# Nanobody design against a Bdellovibrionales four helix bundle protein

Target, the four helix bundle protein: MNLEWEMSKFRTLDLAIEYYSLIERIKLPHHLREQIPRAASSVSLNLAEGNAKLSYLDKKRIYQIALGSFRESQTILKLGRVEDREVERVADHLGACLYKLTTFQVPNKQKSPSP

Starting nanobody, numbered sequentially along the chain: DVQLVESGGGLVQAGGSLRLSCAASGFTFSKYLMYWGRQAPGKGREWVSGISSRGGIAAYASSVKGRFTISRDNAKNTLYLQMNNLKPEDTALYYCVKDSGDRDSDKPYLSWEFYWGQGTQVTVSS

Predicted complex (target, then binder):
Amino acid sequence: MNLEWEMSKFRTLDLAIEYYSLIERIKLPHHLREQIPRAASSVSLNLAEGNAKLSYLDKKRIYQIALGSFRESQTILKLGRVEDREVERVADHLGACLYKLTTFQVPNKQKSPSP
Amino acid sequence: DVQLVESGGGLVQAGGSLRLSCAASGFTFSKYLMYWGRQAPGKGREWVSGISSRGGIAAYASSVKGRFTISRDNAKNTLYLQMNNLKPEDTALYYCVKDSGDRDSDKPYLSWEFYWGQGTQVTVSS
Repeated sequence: MNLEWEMSKFRTLDLAIEYYSLIERIKLPHHLREQIPRAASSVSLNLAEGNAKLSYLDKKRIYQIALGSFRESQTILKLGRVEDREVERVADHLGACLYKLTTFQVPNKQKSPSP
Repeated sequence: DVQLVESGGGLVQAGGSLRLSCAASGFTFSKYLMYWGRQAPGKGREWVSGISSRGGIAAYASSVKGRFTISRDNAKNTLYLQMNNLKPEDTALYYCVKDSGDRDSDKPYLSWEFYWGQGTQVTVSS
């Protein structure tokens, strides 16, 4: 088990929760305001599920869903023309961390001798 | 220069309690995620707990959940681990760990680098 991997999963979840909290305070047109909480909360919920004890392949699939939800929320913010430096900063960090989780490769070397 | 100095370890009977402290210096403590790790004799390092920079979010390894509590005092630059209902399997060298990421930076941190203290020994007798 990669200890630094465990800490990086916590880092990403922490960022996702902060992101949701910031989004709750952002003003948006009514229809976007109704859509964005699902996309933003989905990031945290899928990260929490992926952090649970599942196979690395299942973790990767769930983290990819979290990244997709993050990108959806970013598109909603762009549609709403949101210009908030704190949201942008947290989003940049979260996006980078989410991408890292989805591209993590588990070392799995198996030699299968077959005489 | 980053310094992490753990204290509060010692010998304790099973079922007992200890509180570990980590004095941090050389960086802006309140900007960083912090963790506790441990290493039992003859075993690899294990993640124990993590806490958000502002202290509002904490997570724990399943082996310690419900018994250990991580906390921080940003005014005193100190990280804590309250350990209750200690078991012999909790015997280990406990490390304070600083995350490399600065949340307030305009540069995303993708580094896996973590800074470790020297550790404080916890020994739980049966």

All structures and binding effects here are computational predictions, with no experimental measurement behind them.

## S105D

S105D in CDR3 is predicted to be tolerated, with no gain. Serine and aspartate both hydrogen-bond to target H93 through their backbone, which probably explains why the swap matters little. The starting nanobody remains the template, the best design so far on which each mutant is built.

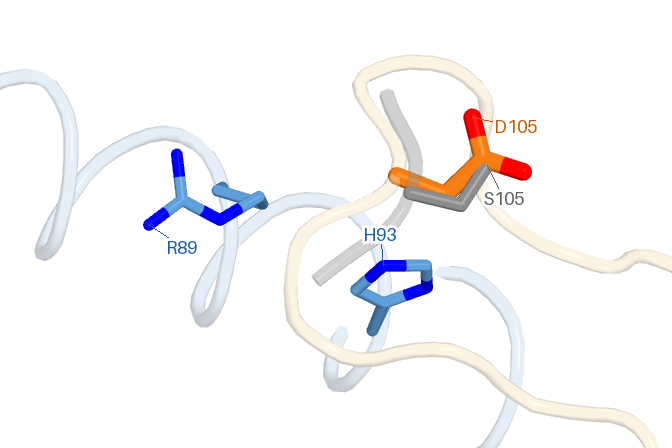
S105D beside target R89 and H93, with the old side chain gray, the new one orange and target residues blue. Each close-up shows one of several predicted models, with close polar atoms joined by dashes; the description keeps to bonds found in a majority of the models.

## R103Y

R103Y in CDR3 leaves computed binding about level. The arginine forms salt bridges with target D14 and E18. Tyrosine gives these up, keeps the contact with target L15, leans on H93 and makes backbone hydrogen bonds to R89 and H93. The exchange appears even, and the template stays.

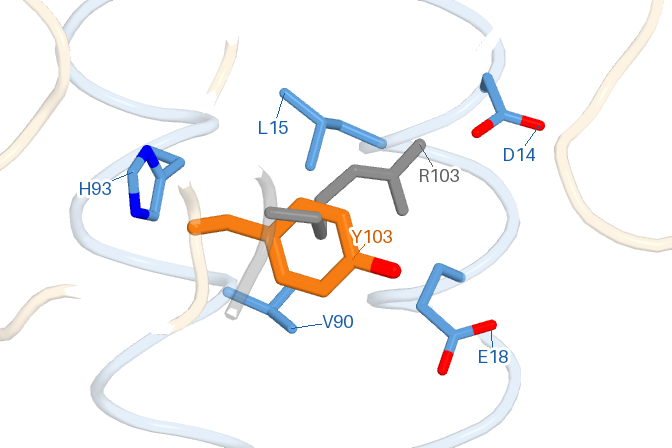
R103Y with target D14, L15, E18, V90 and H93.

## D99W

D99W in CDR3 brings a large predicted loss and is dropped. The aspartate forms a salt bridge with target R11, whereas the mutant cannot be placed reliably. Both the lost charge and the bulky indole may contribute.

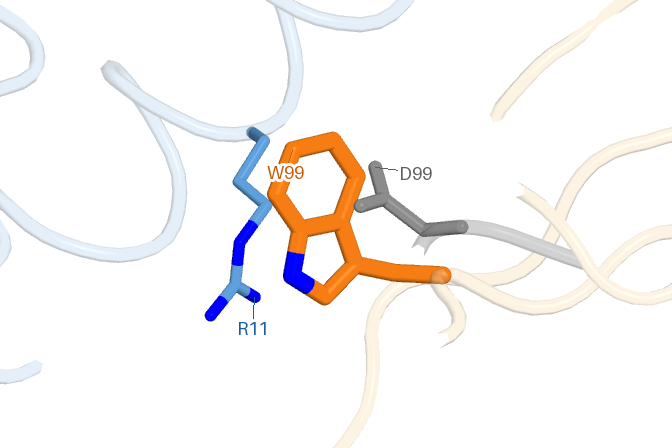
D99W next to target R11.

## Y109N

With Y109N in CDR3, the nanobody is less likely to bind, by the model, so the tyrosine stays. It only grazes target R11, H93 and C97, yet the mutant has no dependable binding geometry. Such light contacts do not explain the loss.

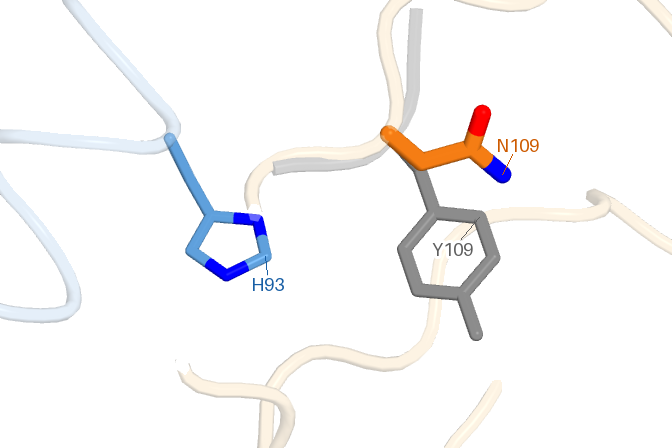
Y109N near target H93.

## Y35F + D99E

Y35F + D99E is predicted to be damaging and is not kept. Y35 in CDR1 rests against target M7 and F10 and hydrogen-bonds to the M7 backbone, while D99 pairs with target R11. The mutant's placement is uncertain. The missing hydroxyl, the longer acid or both could be responsible.

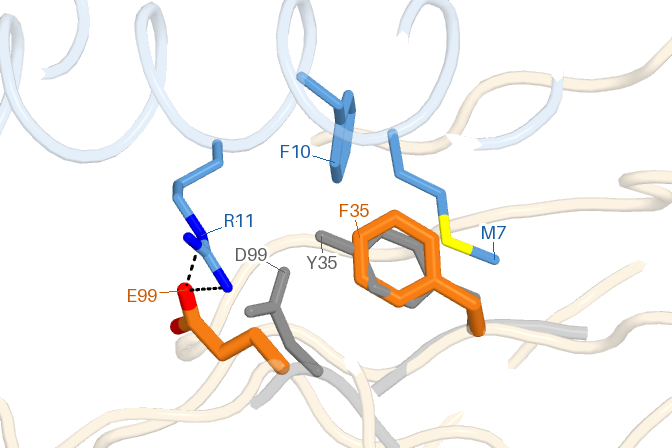
Y35F + D99E with target M7, F10 and R11.

## L33Y + I57S

L33Y + I57S gives a predicted gain and becomes the template. In CDR1, Y33 keeps the leucine's contacts with target F10, R11 and D14 and adds a hydrogen bond to D14. In CDR2, S57 trades the isoleucine's packing against target F10 and I17 for its own hydrogen bond to D14. Binder R103 loses its salt bridge to that aspartate. Hydroxyl donors seem to suit the carboxylate, though neither mutation can be credited alone.

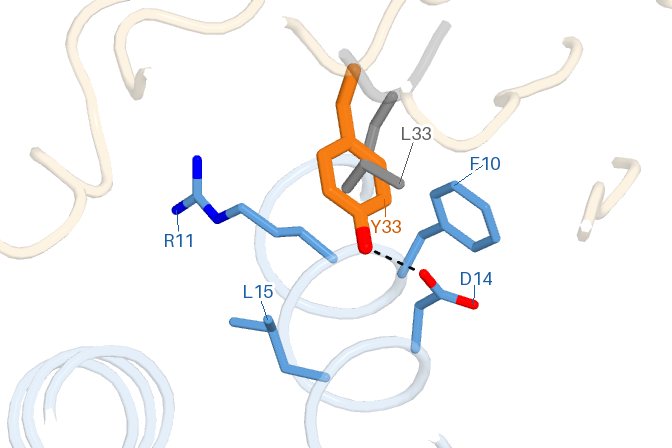
L33Y among target F10, R11, D14 and L15.

## G50D

Computed binding goes down sharply with G50D in CDR2, and the template stands. The glycine just brushes target F10, and the mutant finds no convincing fit. Placing a charge in a close, nonpolar space is a plausible cause.

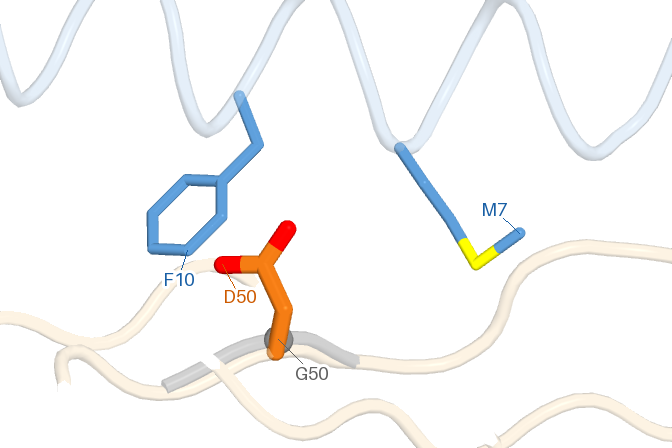
G50D laid onto the template's pose, with target M7 and F10.

## G50N + V97A

G50N + V97A is predicted to be severely damaging and is discarded. In the template, G50 lies near target F10, and V97 in CDR3 sits against target M7. The model cannot position the mutant with confidence. An added polar group and reduced hydrophobic packing may each hurt, but their effects cannot be separated.

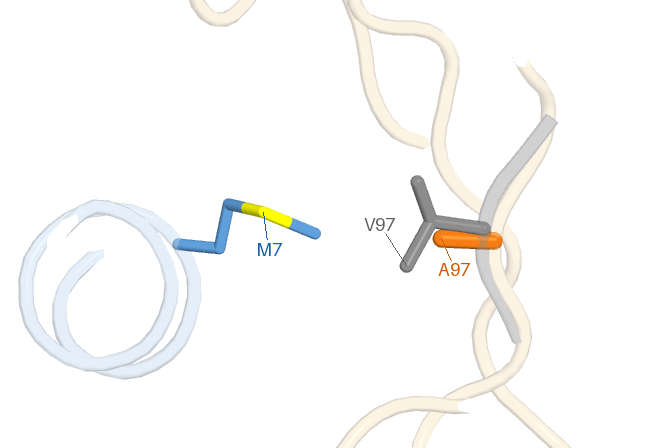
V97A beside target M7.

## Y33G

Y33G causes a large predicted loss, so Y33 stays. Glycine retains none of the tyrosine's steady contacts with target F10, R11 and D14, and binder S57 also loses its hydrogen bond to D14. Binder R103 regains its salt bridge to D14, and binder S111 adds a backbone hydrogen bond to R11, but these apparently cannot compensate.

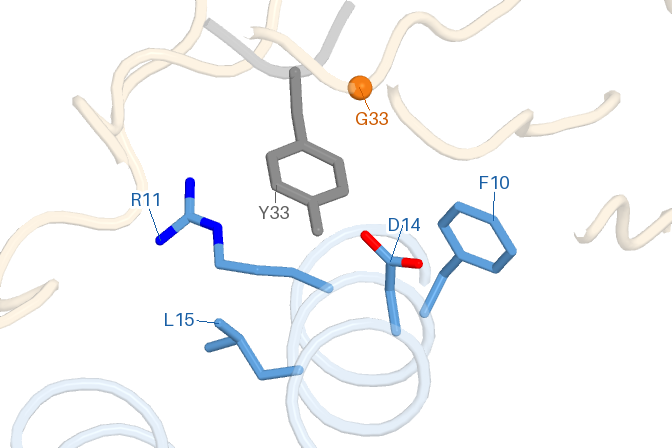
Y33G with target F10, R11, D14 and L15.

## Y35V

By the model, Y35V is far less likely to bind, and it is set aside. No trustworthy arrangement replaces the tyrosine's packing against target M7 and F10 and its hydrogen bond to M7. The short, branched valine may be unable to reach this surface.

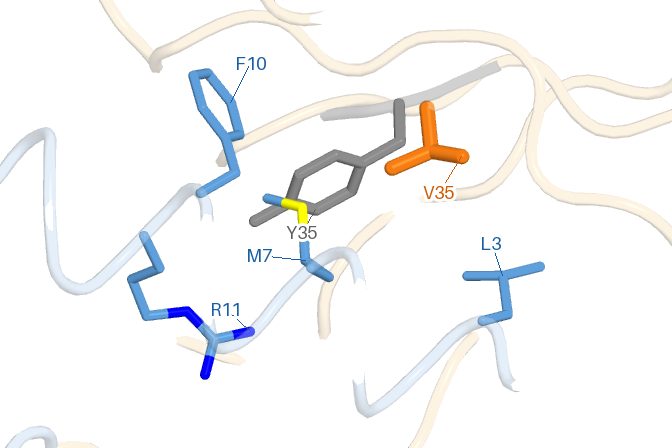
Y35V with target L3, M7, F10 and R11.

## Y35L

Y35L is predicted to be tolerated, without displacing the template. Leucine gives up the hydrogen bond and the contact with target F10 but nestles against target L3 and M7. Nearby, binder Y33 gains contact with M7 as binder V97 loses it, and binder F114 reaches L3. The hydroxyl thus seems dispensable when a suitably sized hydrophobic side chain fills the space.

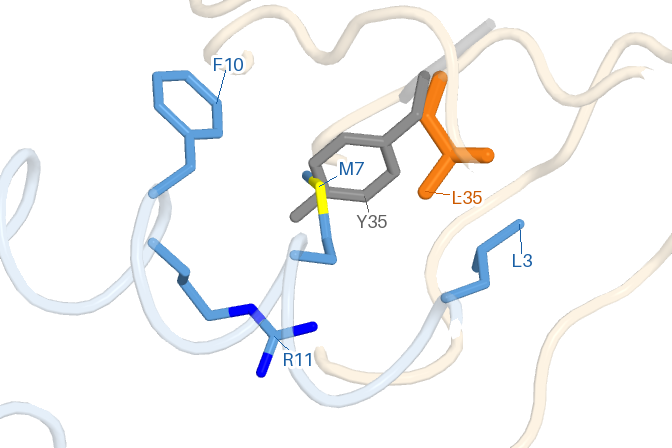
Y35L with target L3, M7, F10 and R11.

## Y109H

Computed binding falls with Y109H, which is not adopted. In this template Y109 lies against target R11, H93 and C97. Histidine makes no lasting target contact, and binder Y35 loses touch with target F10. Together with Y109N, this suggests that smaller polar residues cannot supply the tyrosine's packing.

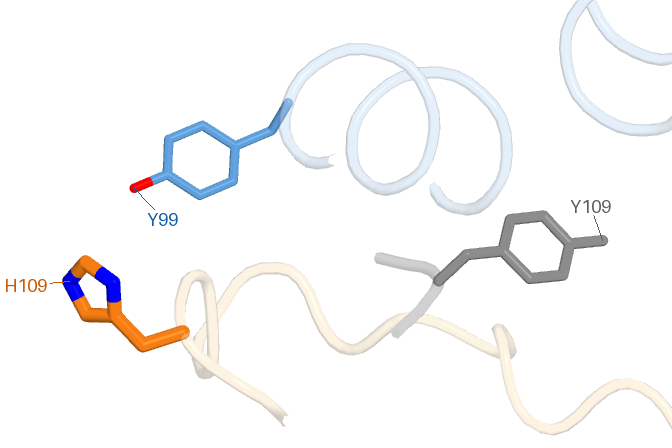
Y109H near target Y99, with the old binder laid onto the new pose.

## Y33G + R103Y

Y33G + R103Y produces a large predicted loss and is rejected. It removes the tyrosine that covers target F10, R11 and D14, along with the arginine that here pairs with target E18 and E86. No reliable complex emerges. Y33G alone is already very damaging in the model, so it could account for the result.

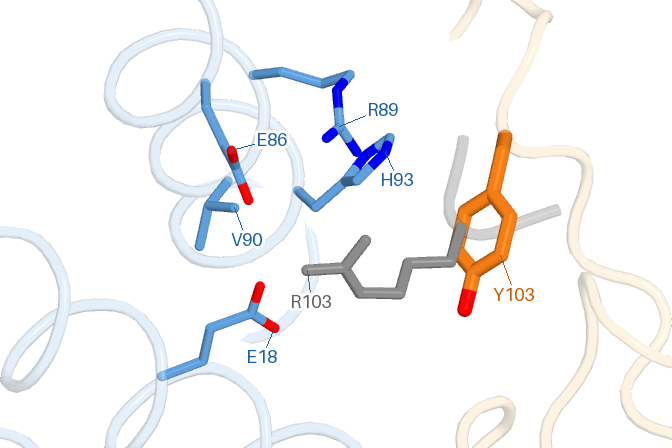
R103Y laid onto the template's pose, with target E18, E86, R89, V90 and H93.

## G50F

G50F is predicted to be damaging, and glycine is retained. The new ring and binder W47 both gain contact with target F10, but binder Y33 and Y35 lose theirs. At target D14, the salt bridge from binder R103 returns while the hydrogen bond from S57 disappears. Even a nonpolar side chain seems to crowd its neighbors here, though at less cost than aspartate.

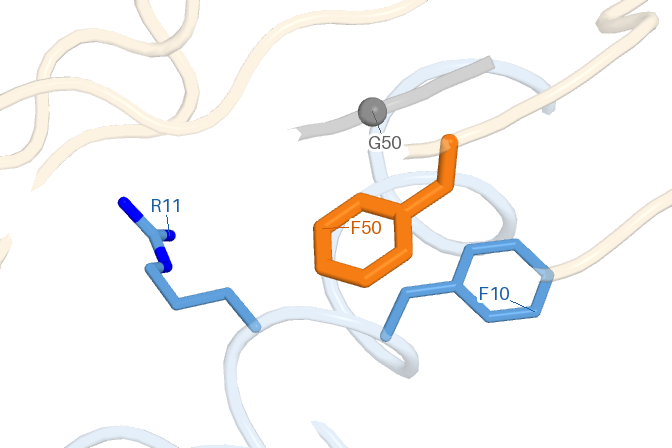
G50F beside target F10 and R11.

## G101L

Computed binding goes up with G101L in CDR3, and this mutant becomes the template. Where glycine has no consistent contact, leucine settles against target R11 and H93. Covering the arginine's aliphatic stem and the histidine ring probably outweighs the contact lost between binder Y109 and target C97.

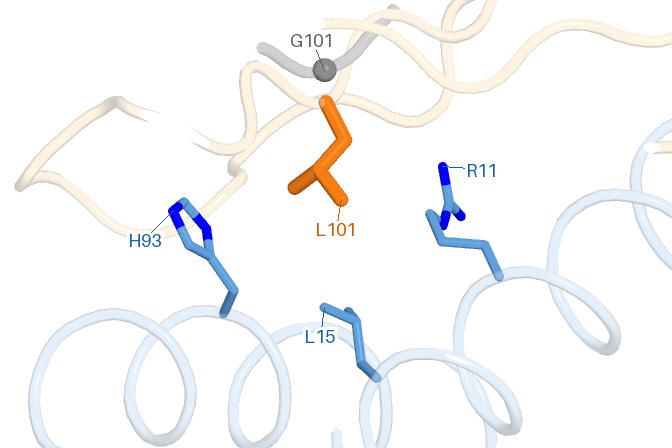
G101L with target R11, L15 and H93.

## R103V

R103V is predicted to be advantageous and is carried into the template. The arginine now forms a salt bridge with target E18 but also lies close to the positively charged target R89. Valine only skims target R89 and H93, so relief of repulsion is a likelier explanation than new packing. Tyrosine also removes the charge, without a gain in the starting template, so size or surroundings may matter too.

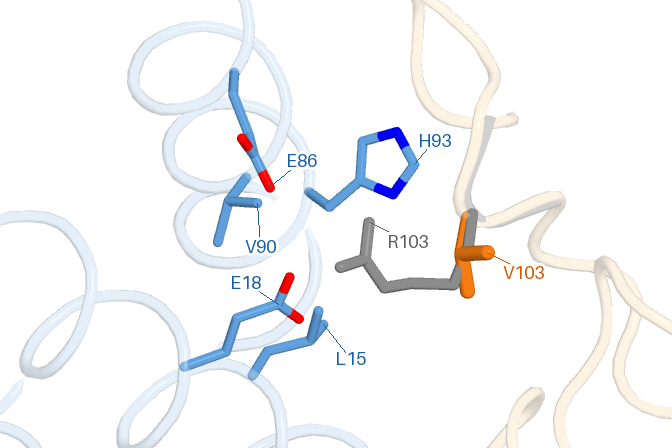
R103V with target L15, E18, E86, V90 and H93.

## Y35W

Y35W leads to a large predicted loss, leaving the template unchanged. Tryptophan touches target M7 and F10 as tyrosine does, and framework residue W47 of the binder gains contact with M7. The contacts do not explain the loss, although the larger ring may fit poorly.

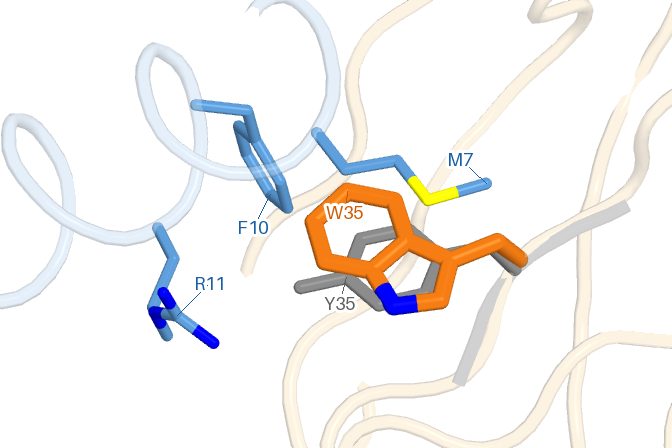
Y35W with target M7, F10 and R11.

## L33Y + I57S + G101L + R103V

The best design overall carries these four mutations: DVQLVESGGGLVQAGGSLRLSCAASGFTFSKYYMYWGRQAPGKGREWVSGISSRGGSAAYASSVKGRFTISRDNAKNTLYLQMNNLKPEDTALYYCVKDSLDVDSDKPYLSWEFYWGQGTQVTVSS

It shows a large predicted gain over the starting nanobody, and its interface is modelled with moderate confidence.

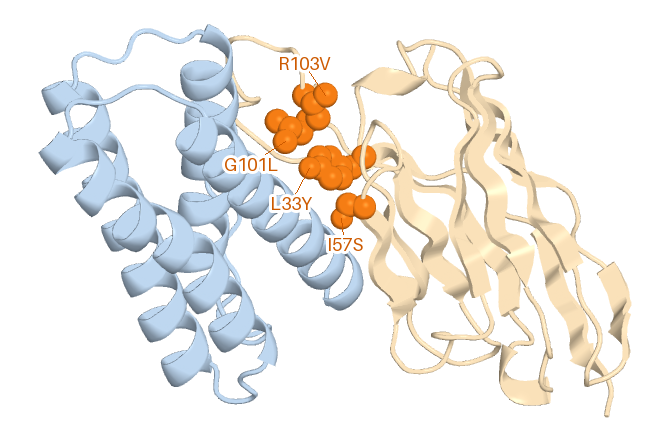
The whole final complex, with the target pale blue, the binder pale orange and the side chains of L33Y + I57S + G101L + R103V as orange spheres.

## What the target wants from a binder

The predictions favor hydrophobic cover over target M7, F10 and R11, with polar partners for the charged groups. Binder Y33 supplies packing and, with S57, hydrogen bonds to target D14, while binder D99 pairs with target R11. Binder position 35 does best with tyrosine or leucine, and V97 adds contact with target M7.

Around target H93, the model prefers leucine at binder position 101, tyrosine at 109 and a small, uncharged valine at 103, near target R89. Position 105 interacts through its backbone and accepts serine or aspartate. Binder W47, A59, P108, W112, F114 and W116 provide further packing, and D106 pairs with target R85, but no mutant tests these positions.

The predictions disfavor stripping the side chain from binder position 33, valine or tryptophan at 35, tryptophan at 99 and smaller polar residues at 109. They also favor leaving position 50 as glycine, apparently so that the neighboring tyrosines can reach target F10.